# Reading a Nanobody Interface on a Phage Tail Protein

The target is a phage tail protein from Actinomycetes, or possibly one domain of it. The site combines a helical surface of charged and hydrophobic side chains with neighbouring strands and a short loop.

Target sequence: MGVFVRIRGWLECDDRQLTQVEEIVQADDADQTYSGGWTFPPRQYNFTNWVFYGAEMRARSVDWFLERLRSVARIPASDDDGDLITGLFFVSHEVDGMSEWQVRDGTVMIQAASQEYQFLDE

The binder is a 126-residue nanobody, with this starting sequence: EVQLVESGGGVVQPGGSLRLSCAASGFTFRNYAMYWYRQAAGIERELIASIVFGGITEYVDSVKGRFTISRDNSENTMYLQMNSLRAEDTGLYYCARLKEDQYYDMDQVNKDDMYWGQGTLVTVSS

Predicted structure:
Amino acid sequence: MGVFVRIRGWLECDDRQLTQVEEIVQADDADQTYSGGWTFPPRQYNFTNWVFYGAEMRARSVDWFLERLRSVARIPASDDDGDLITGLFFVSHEVDGMSEWQVRDGTVMIQAASQEYQFLDE
Amino acid sequence: EVQLVESGGGVVQPGGSLRLSCAASGFTFRNYAMYWYRQAAGIERELIASIVFGGITEYVDSVKGRFTISRDNSENTMYLQMNSLRAEDTGLYYCARLKEDQYYDMDQVNKDDMYWGQGTLVTVSS
């Protein structure tokens, strides 16, 4: 019926940033279908907090997902250490192919994925 | 060599519609974000719409809801469907590709870093 997009990726952040990430990515998801793809593994030692995502969504919802990532990217460093949230998502449009969405430097950068990653789409 | 060729411009009444096309060659079309600009007389070119991967499209406020950007990667062609046209939409319409393959958002796109088409004229006459 519609065109689908497969999204797989992760974010890296500290404890204070994680709280804000949780608020942003889980807010206003009326049917909870797309927020159900977020997974928050517990930190086992002094490692970075990891936040993973895996889901398929209708292409018309990808703008909503991008705006949430942009909001996450704008989360400030927790103190004067300057460490902003980083992440990488592979976004595979059923028709248009795969792109890389890089969360870093306070923004989301989008470019075509390297041909080396085509195996991820079979 | 990168080539972009616009077509579909013409004269139309206010409230009318036009569909512009941009035929692209000389690069792997699907790997690049594509852009529409327009230029009214005496004014700098302004970005009006962009199309990126994964179904992402962005528009300036003045055309939101009236214009639709789309692409057909199998035909290396981008389109601009313009509805509810107004006199202020009159101008030369250019398709463009950023020299770099990275997209951030419309506010960070620099027109000095573009490959350009030659433009197609749209006239909305009263």

Every structure and outcome here is computed rather than measured, with binding effects estimated from modelled interfaces. Numbering runs sequentially along each chain and follows no antibody scheme.

At the start, all three of the nanobody's binding loops, or CDRs, meet the target. CDR1 touches target Ala112, CDR2 spans the helix and strands, and CDR3 lies along target Thr107 to Gln111. Each trial is compared with the reference, the highest-ranked design up to that point.

## Trial 1: p.Tyr103Trp + p.Asp105Gln

What happens when CDR3 takes a larger ring and gives up a negative charge? Predicted affinity falls, and the starting design remains the reference. Binder Tyr103 packs against target Ile110 and shares a backbone hydrogen bond with it, while binder Asp105 only grazes target Arg70. The variant cannot be placed reliably. Tryptophan may crowd the backbone pairing, but either mutation could be responsible.

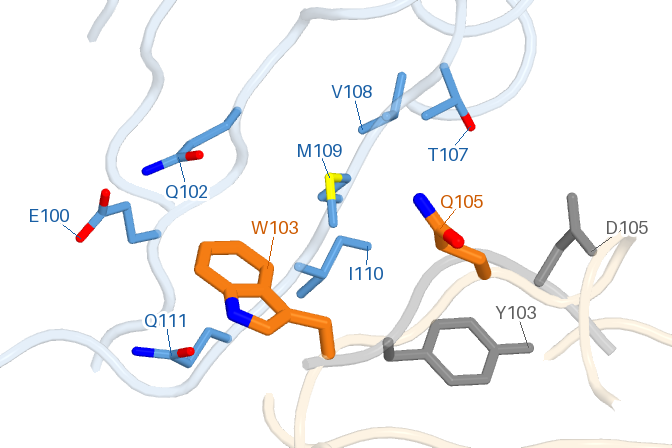
The p.Tyr103Trp + p.Asp105Gln mutations near target Met109, Ile110 and Gln111, with old side chains gray, new ones orange and target residues blue. In every panel, a dashed line is a polar contact in that particular model; the text counts only contacts that most of the models share.

## Trial 2: p.Asp101Gln

Does it matter if an acid at the edge of CDR3 becomes a neutral amide? Computed binding goes up, and Gln101 is carried forward. Both side chains merely brush target Ile110 and Gln111, and neighbouring binder Gln102 actually loses its hydrogen bond and packing with target Gln111. The contacts do not explain the gain.

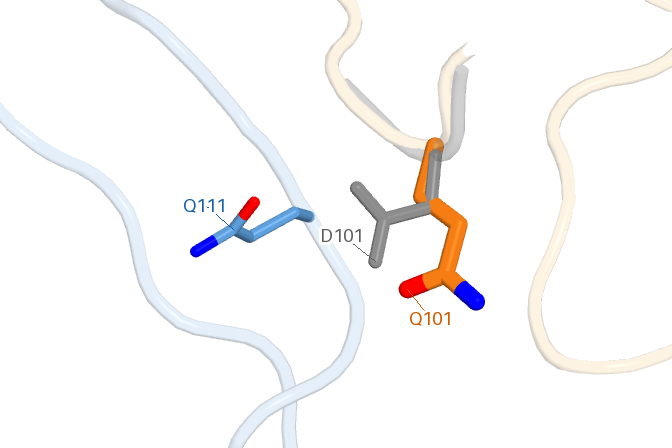
The p.Asp101Gln mutation beside target Gln111.

## Trial 3: p.Asn31Asp + p.Phe53Pro

How does an acid in CDR1 fare together with a proline in CDR2? The pair ranks better, and both mutations join the reference. Binder position 31 rests against target Ala112 before and after. Binder Phe53 covers target Ser99, Ile110, Gln111 and Ala112, whereas proline keeps only Ala112. Proline restricts the backbone and might favor a useful loop shape, though its effect cannot be separated from that of Asp31.

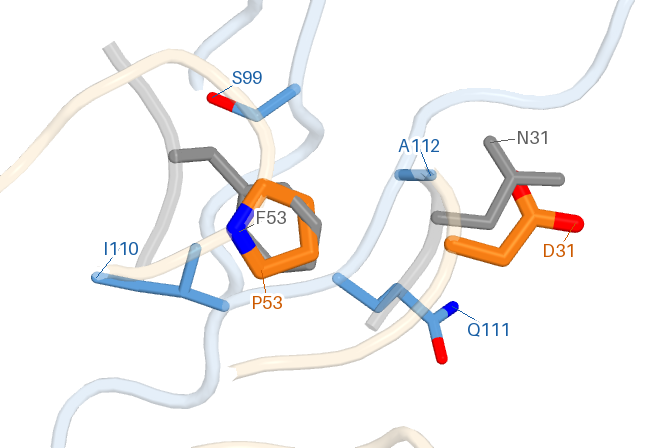
The p.Asn31Asp + p.Phe53Pro mutations with target Ser99, Ile110, Gln111 and Ala112.

## Trial 4: p.Gly55Arg + p.Ile56Val

What if CDR2 gains an arginine while the next side chain shrinks? The predicted effect is negative, so neither mutation stays. Binder Gly55 scarcely reaches target Asp96; arginine packs against it and forms a salt bridge, and binder Asn73 gains a hydrogen bond to it.

However, binder Ile56 sits against target Val62, Leu66 and Trp101, and valine retains only the tryptophan. Binder Pro53 also loses target Ala112. The lost hydrophobic packing plausibly outweighs the new polar bonds, which must compete with water.

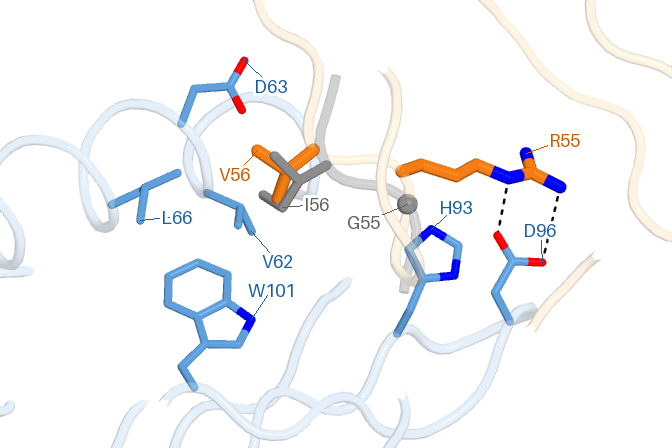
The p.Gly55Arg + p.Ile56Val mutations among target Val62, Leu66, Asp96 and Trp101.

## Trial 5: p.Thr57Phe

Does an aromatic ring in place of this CDR2 threonine make a difference? Predicted affinity is essentially unchanged, and the reference keeps Thr57. Either residue makes only glancing contact with target Asp63, so the ring appears to find no new surface to cover.

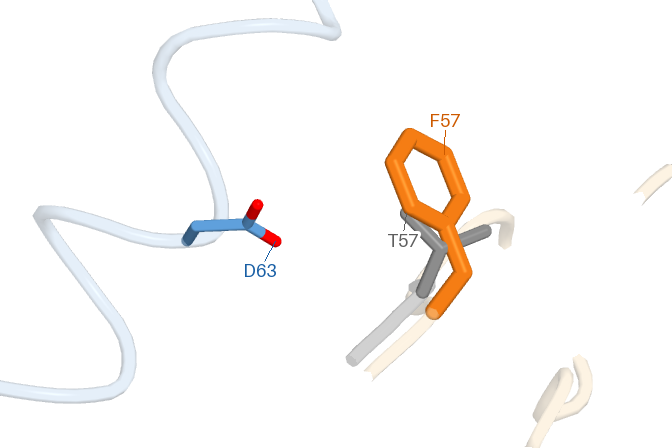
The p.Thr57Phe mutation next to target Asp63.

## Trial 6: p.Leu98Ser

What follows when a leucine at the base of CDR3 becomes a small, polar serine? Computed binding goes up sharply, and Ser98 enters the reference. Neither residue holds a steady contact with the target, and binder Tyr103 even loses its packing against target Ile110. Serine may let the loop settle differently, but the contacts leave the result unexplained.

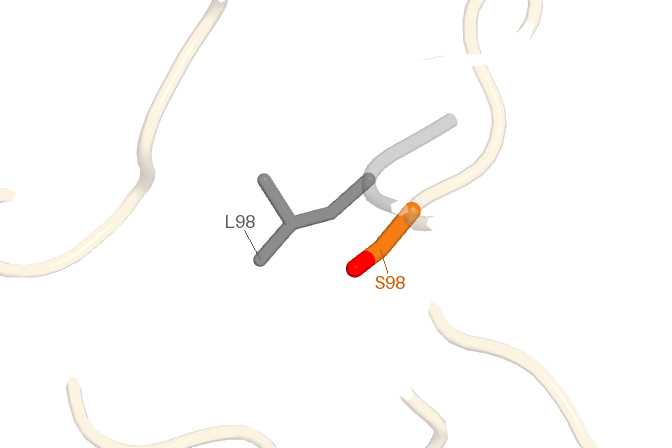
The p.Leu98Ser mutation, with no target residue near enough to be drawn.

## Trial 7: p.Tyr104Leu

Can leucine stand in for this CDR3 tyrosine? The variant ranks worse, and Tyr104 stays. Both residues make a backbone hydrogen bond to target Arg70 and lie against target Met109, but only tyrosine also packs against target Thr107. Its broad ring probably covers this strand surface more fully.

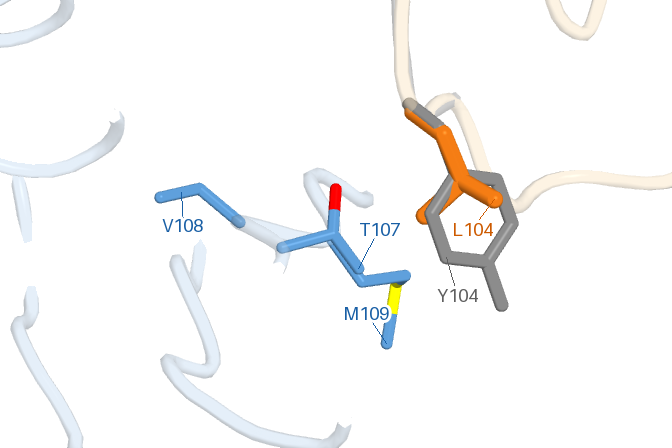
The p.Tyr104Leu mutation with target Thr107, Val108 and Met109.

## Trial 8: p.Glu58Trp

How does tryptophan compare with glutamate opposite the helix? Predicted affinity falls steeply, leaving the reference as it is. Binder Glu58 forms a salt bridge with target Arg70, although it also sits near the like charge of target Glu67. Tryptophan yields no dependable binding pose. Losing the bridge, adding bulk, or both may cost more than any relief from repulsion.

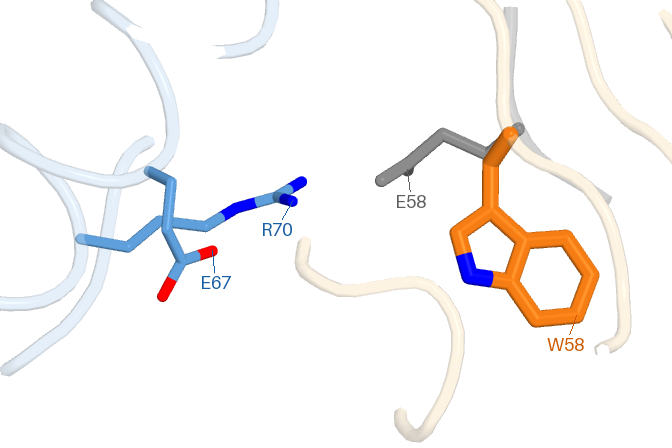
The p.Glu58Trp mutation near target Glu67 and Arg70.

## Trial 9: p.Gln102Leu + p.Asp105Tyr

What comes of making CDR3 more hydrophobic at two positions? The predicted effect is strongly negative, and the pair is dropped. In the reference, binder Gln102 leans on target Met109 and binder Asp105 skims target Arg70. The variant's placement is too uncertain to show new contacts. Asp105 also changes in trial 1, but never alone, so its importance remains open.

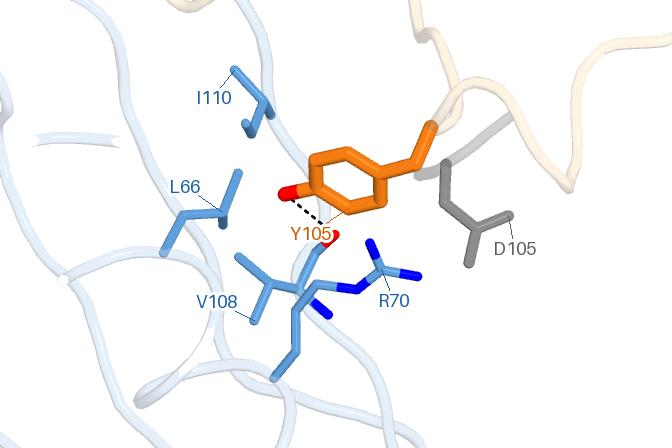
The p.Asp105Tyr mutation with target Leu66, Arg70, Val108 and Ile110.

## Trial 10: p.Tyr103Arg + p.Tyr104Asn

What if the adjacent tyrosines become arginine and asparagine? This design ranks far worse, and both tyrosines remain. Their backbones hydrogen-bond to target Ile110 and Arg70 respectively, and binder Tyr104 covers target Thr107 and Met109. No trustworthy pose emerges for the variant. Asparagine offers less packing surface, and arginine might be repelled by target Arg70, but neither effect is isolated.

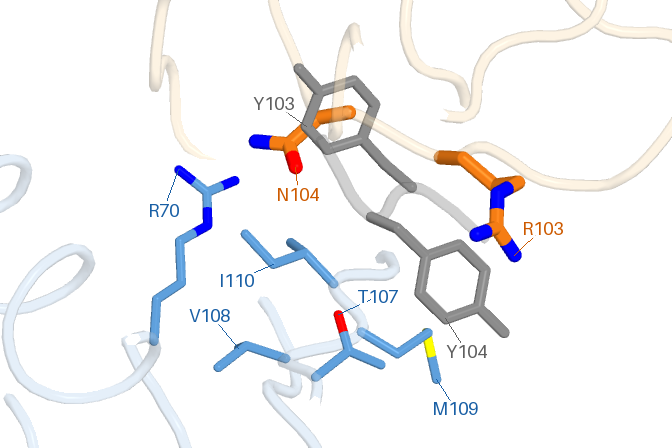
The p.Tyr103Arg + p.Tyr104Asn variant laid onto the reference pose, beside target Arg70, Thr107, Met109 and Ile110.

## Trial 11: p.Glu58Lys + p.Tyr103Phe

Where does a charge reversal in CDR2 lead, combined with removing a hydroxyl in CDR3? Computed binding goes down a long way, and the reference holds. Binder Lys58 forms a salt bridge with target Asp63, replacing glutamate's bridge to target Arg70. Binder Phe103 keeps the backbone bond to target Ile110 and adds packing there.

These contacts look reasonable and do not readily explain the drop. Together with trial 8, the result suggests that pairing with target Arg70 matters specifically, although the missing hydroxyl could contribute.

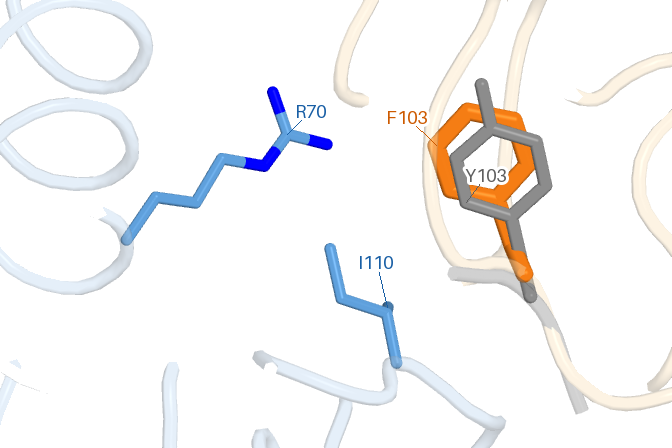
The p.Tyr103Phe mutation beside target Arg70 and Ile110.

## Trial 12: p.Gly54Arg

What does a long, positive side chain do in place of this CDR2 glycine? Predicted affinity falls markedly, so Gly54 is retained. The glycine lightly touches target His93, Asp96, Gly97 and Ser99, while the arginine variant has no convincing placement. Despite the nearby acid, there may be too little room, or the loop may need glycine's backbone flexibility.

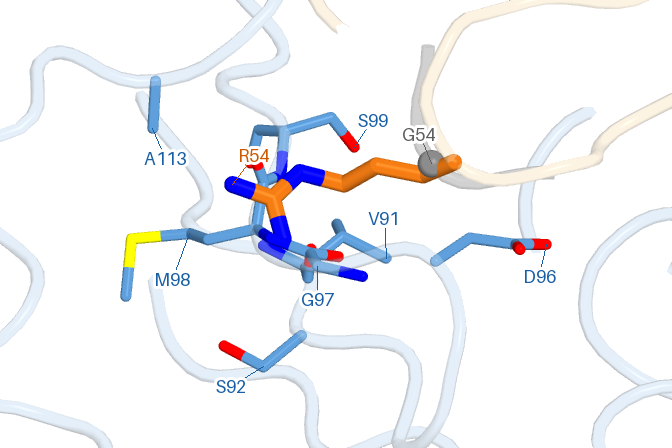
The p.Gly54Arg variant laid onto the reference pose, near target Asp96, Gly97 and Ser99.

## Trial 13: p.Tyr103Asp

Does the side chain matter where the reference makes its contact through the backbone? With aspartate, the predicted effect is large and negative, and the mutation is set aside. Binder Tyr103 pairs with the backbone of target Ile110, but the variant's binding arrangement is uncertain. Aspartate favors extended strands less than tyrosine does and is costly to shield from water, either of which could undermine that pairing.

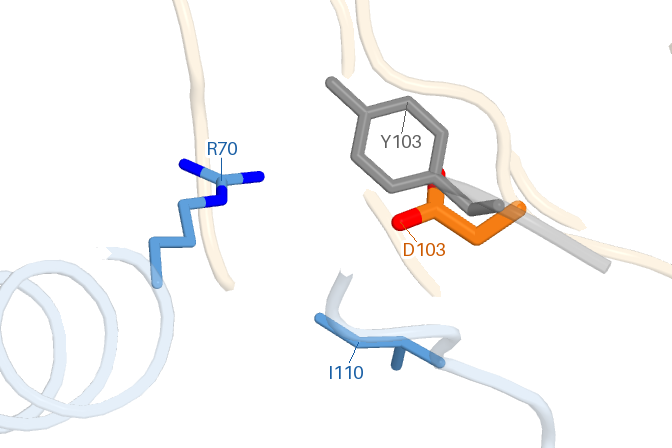
The p.Tyr103Asp mutation with target Arg70 and Ile110.

## Trial 14: p.Asp31Phe + p.Tyr103Val

How about valine at that position, with phenylalanine in CDR1? The combination ranks far worse and is not kept. The reference sets binder Asp31 against target Ala112 and binder Tyr103 alongside target Ile110; the variant cannot be positioned with confidence. Valine suits strands, so strand preference alone may be insufficient, though Phe31 could also cause the loss.

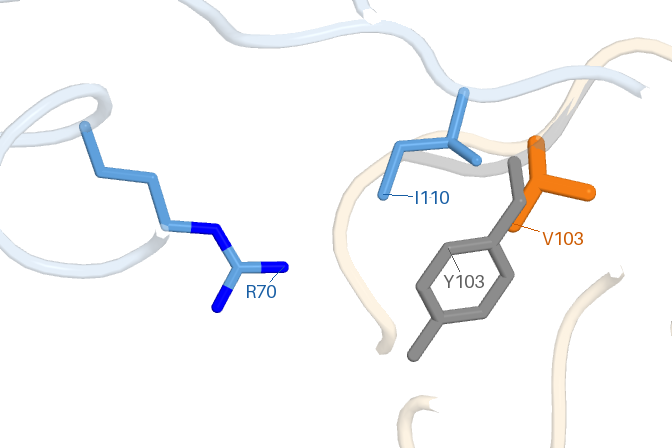
The p.Tyr103Val mutation near target Arg70 and Ile110.

## Trial 15: p.Gly55Ala + p.Tyr104Pro

What results from restricting the backbone in both CDR2 and CDR3? Computed binding goes down heavily, and the reference stands. Binder Gly55 lies at the fringe of target Asp96, while binder Tyr104 engages target Arg70, Thr107 and Met109. The variant gives no reliable pose. Proline lacks both the aromatic ring and a backbone amide hydrogen, making it a plausible cause, but alanine is never tested alone.

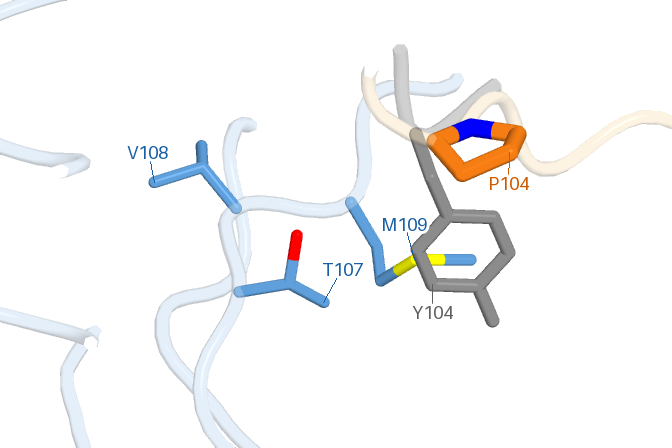
The p.Tyr104Pro mutation beside target Thr107, Val108 and Met109.

## Trial 16: p.Val52Leu + p.Gln102Arg

How do two longer side chains fare against the target strand? Predicted affinity falls substantially, and neither is adopted. Binder Val52 nestles against target Ile110, and binder Gln102 against target Met109. With the variant's position unresolved, crowding by leucine and a poorly placed charge on arginine both remain conjectures.

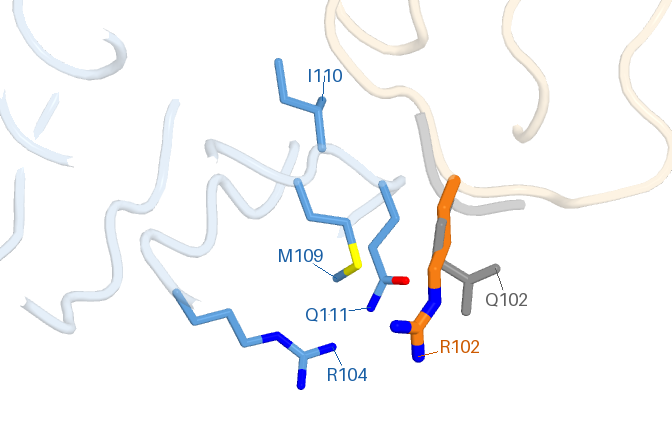
The p.Gln102Arg mutation with target Arg104, Met109, Ile110 and Gln111.

## The design with p.Asn31Asp + p.Phe53Pro + p.Leu98Ser + p.Asp101Gln

The best design overall is the reference from trial 6. It ranks far better than the start, and its interface is predicted with confidence.

Final sequence: EVQLVESGGGVVQPGGSLRLSCAASGFTFRDYAMYWYRQAAGIERELIASIVPGGITEYVDSVKGRFTISRDNSENTMYLQMNSLRAEDTGLYYCARSKEQQYYDMDQVNKDDMYWGQGTLVTVSS

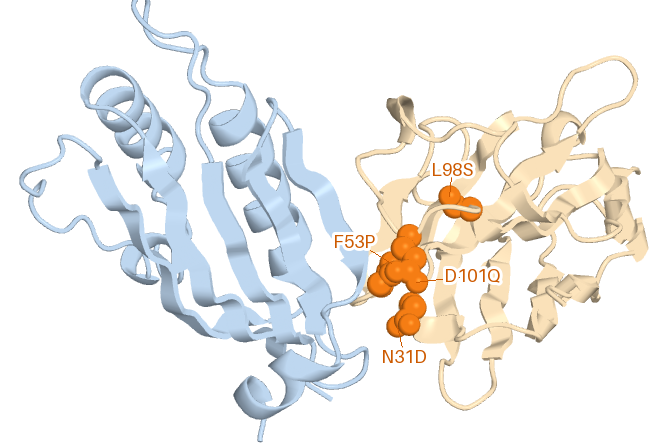
The whole final complex, with the target pale blue, the binder pale orange and side chains that differ from the start as orange spheres.

## What does this target want from a binder?

Along the target strand, the predictions favor tyrosine at binder position 103, paired by its backbone with target Ile110, and a broad ring at 104 covering target Thr107 and Met109. Binder Val52 and Gln102 add packing nearby. At the helix, they favor an acid at binder position 58 facing target Arg70, and a hydrophobic side chain at 56 long enough to reach target Val62 and Leu66 as well as strand residue Trp101.

Elsewhere in the binder, they favor small, polar Ser98, neutral Gln101, and Asp31 with Pro53 as a pair beside target Ala112. None of these gains comes with an obvious new contact, so loop shape may matter too. The predictions argue against arginine at binder position 54, giving up the salt bridge to target Arg70, replacing binder Tyr103 or Tyr104, and trading hydrophobic packing for polar bonds to target Asp96.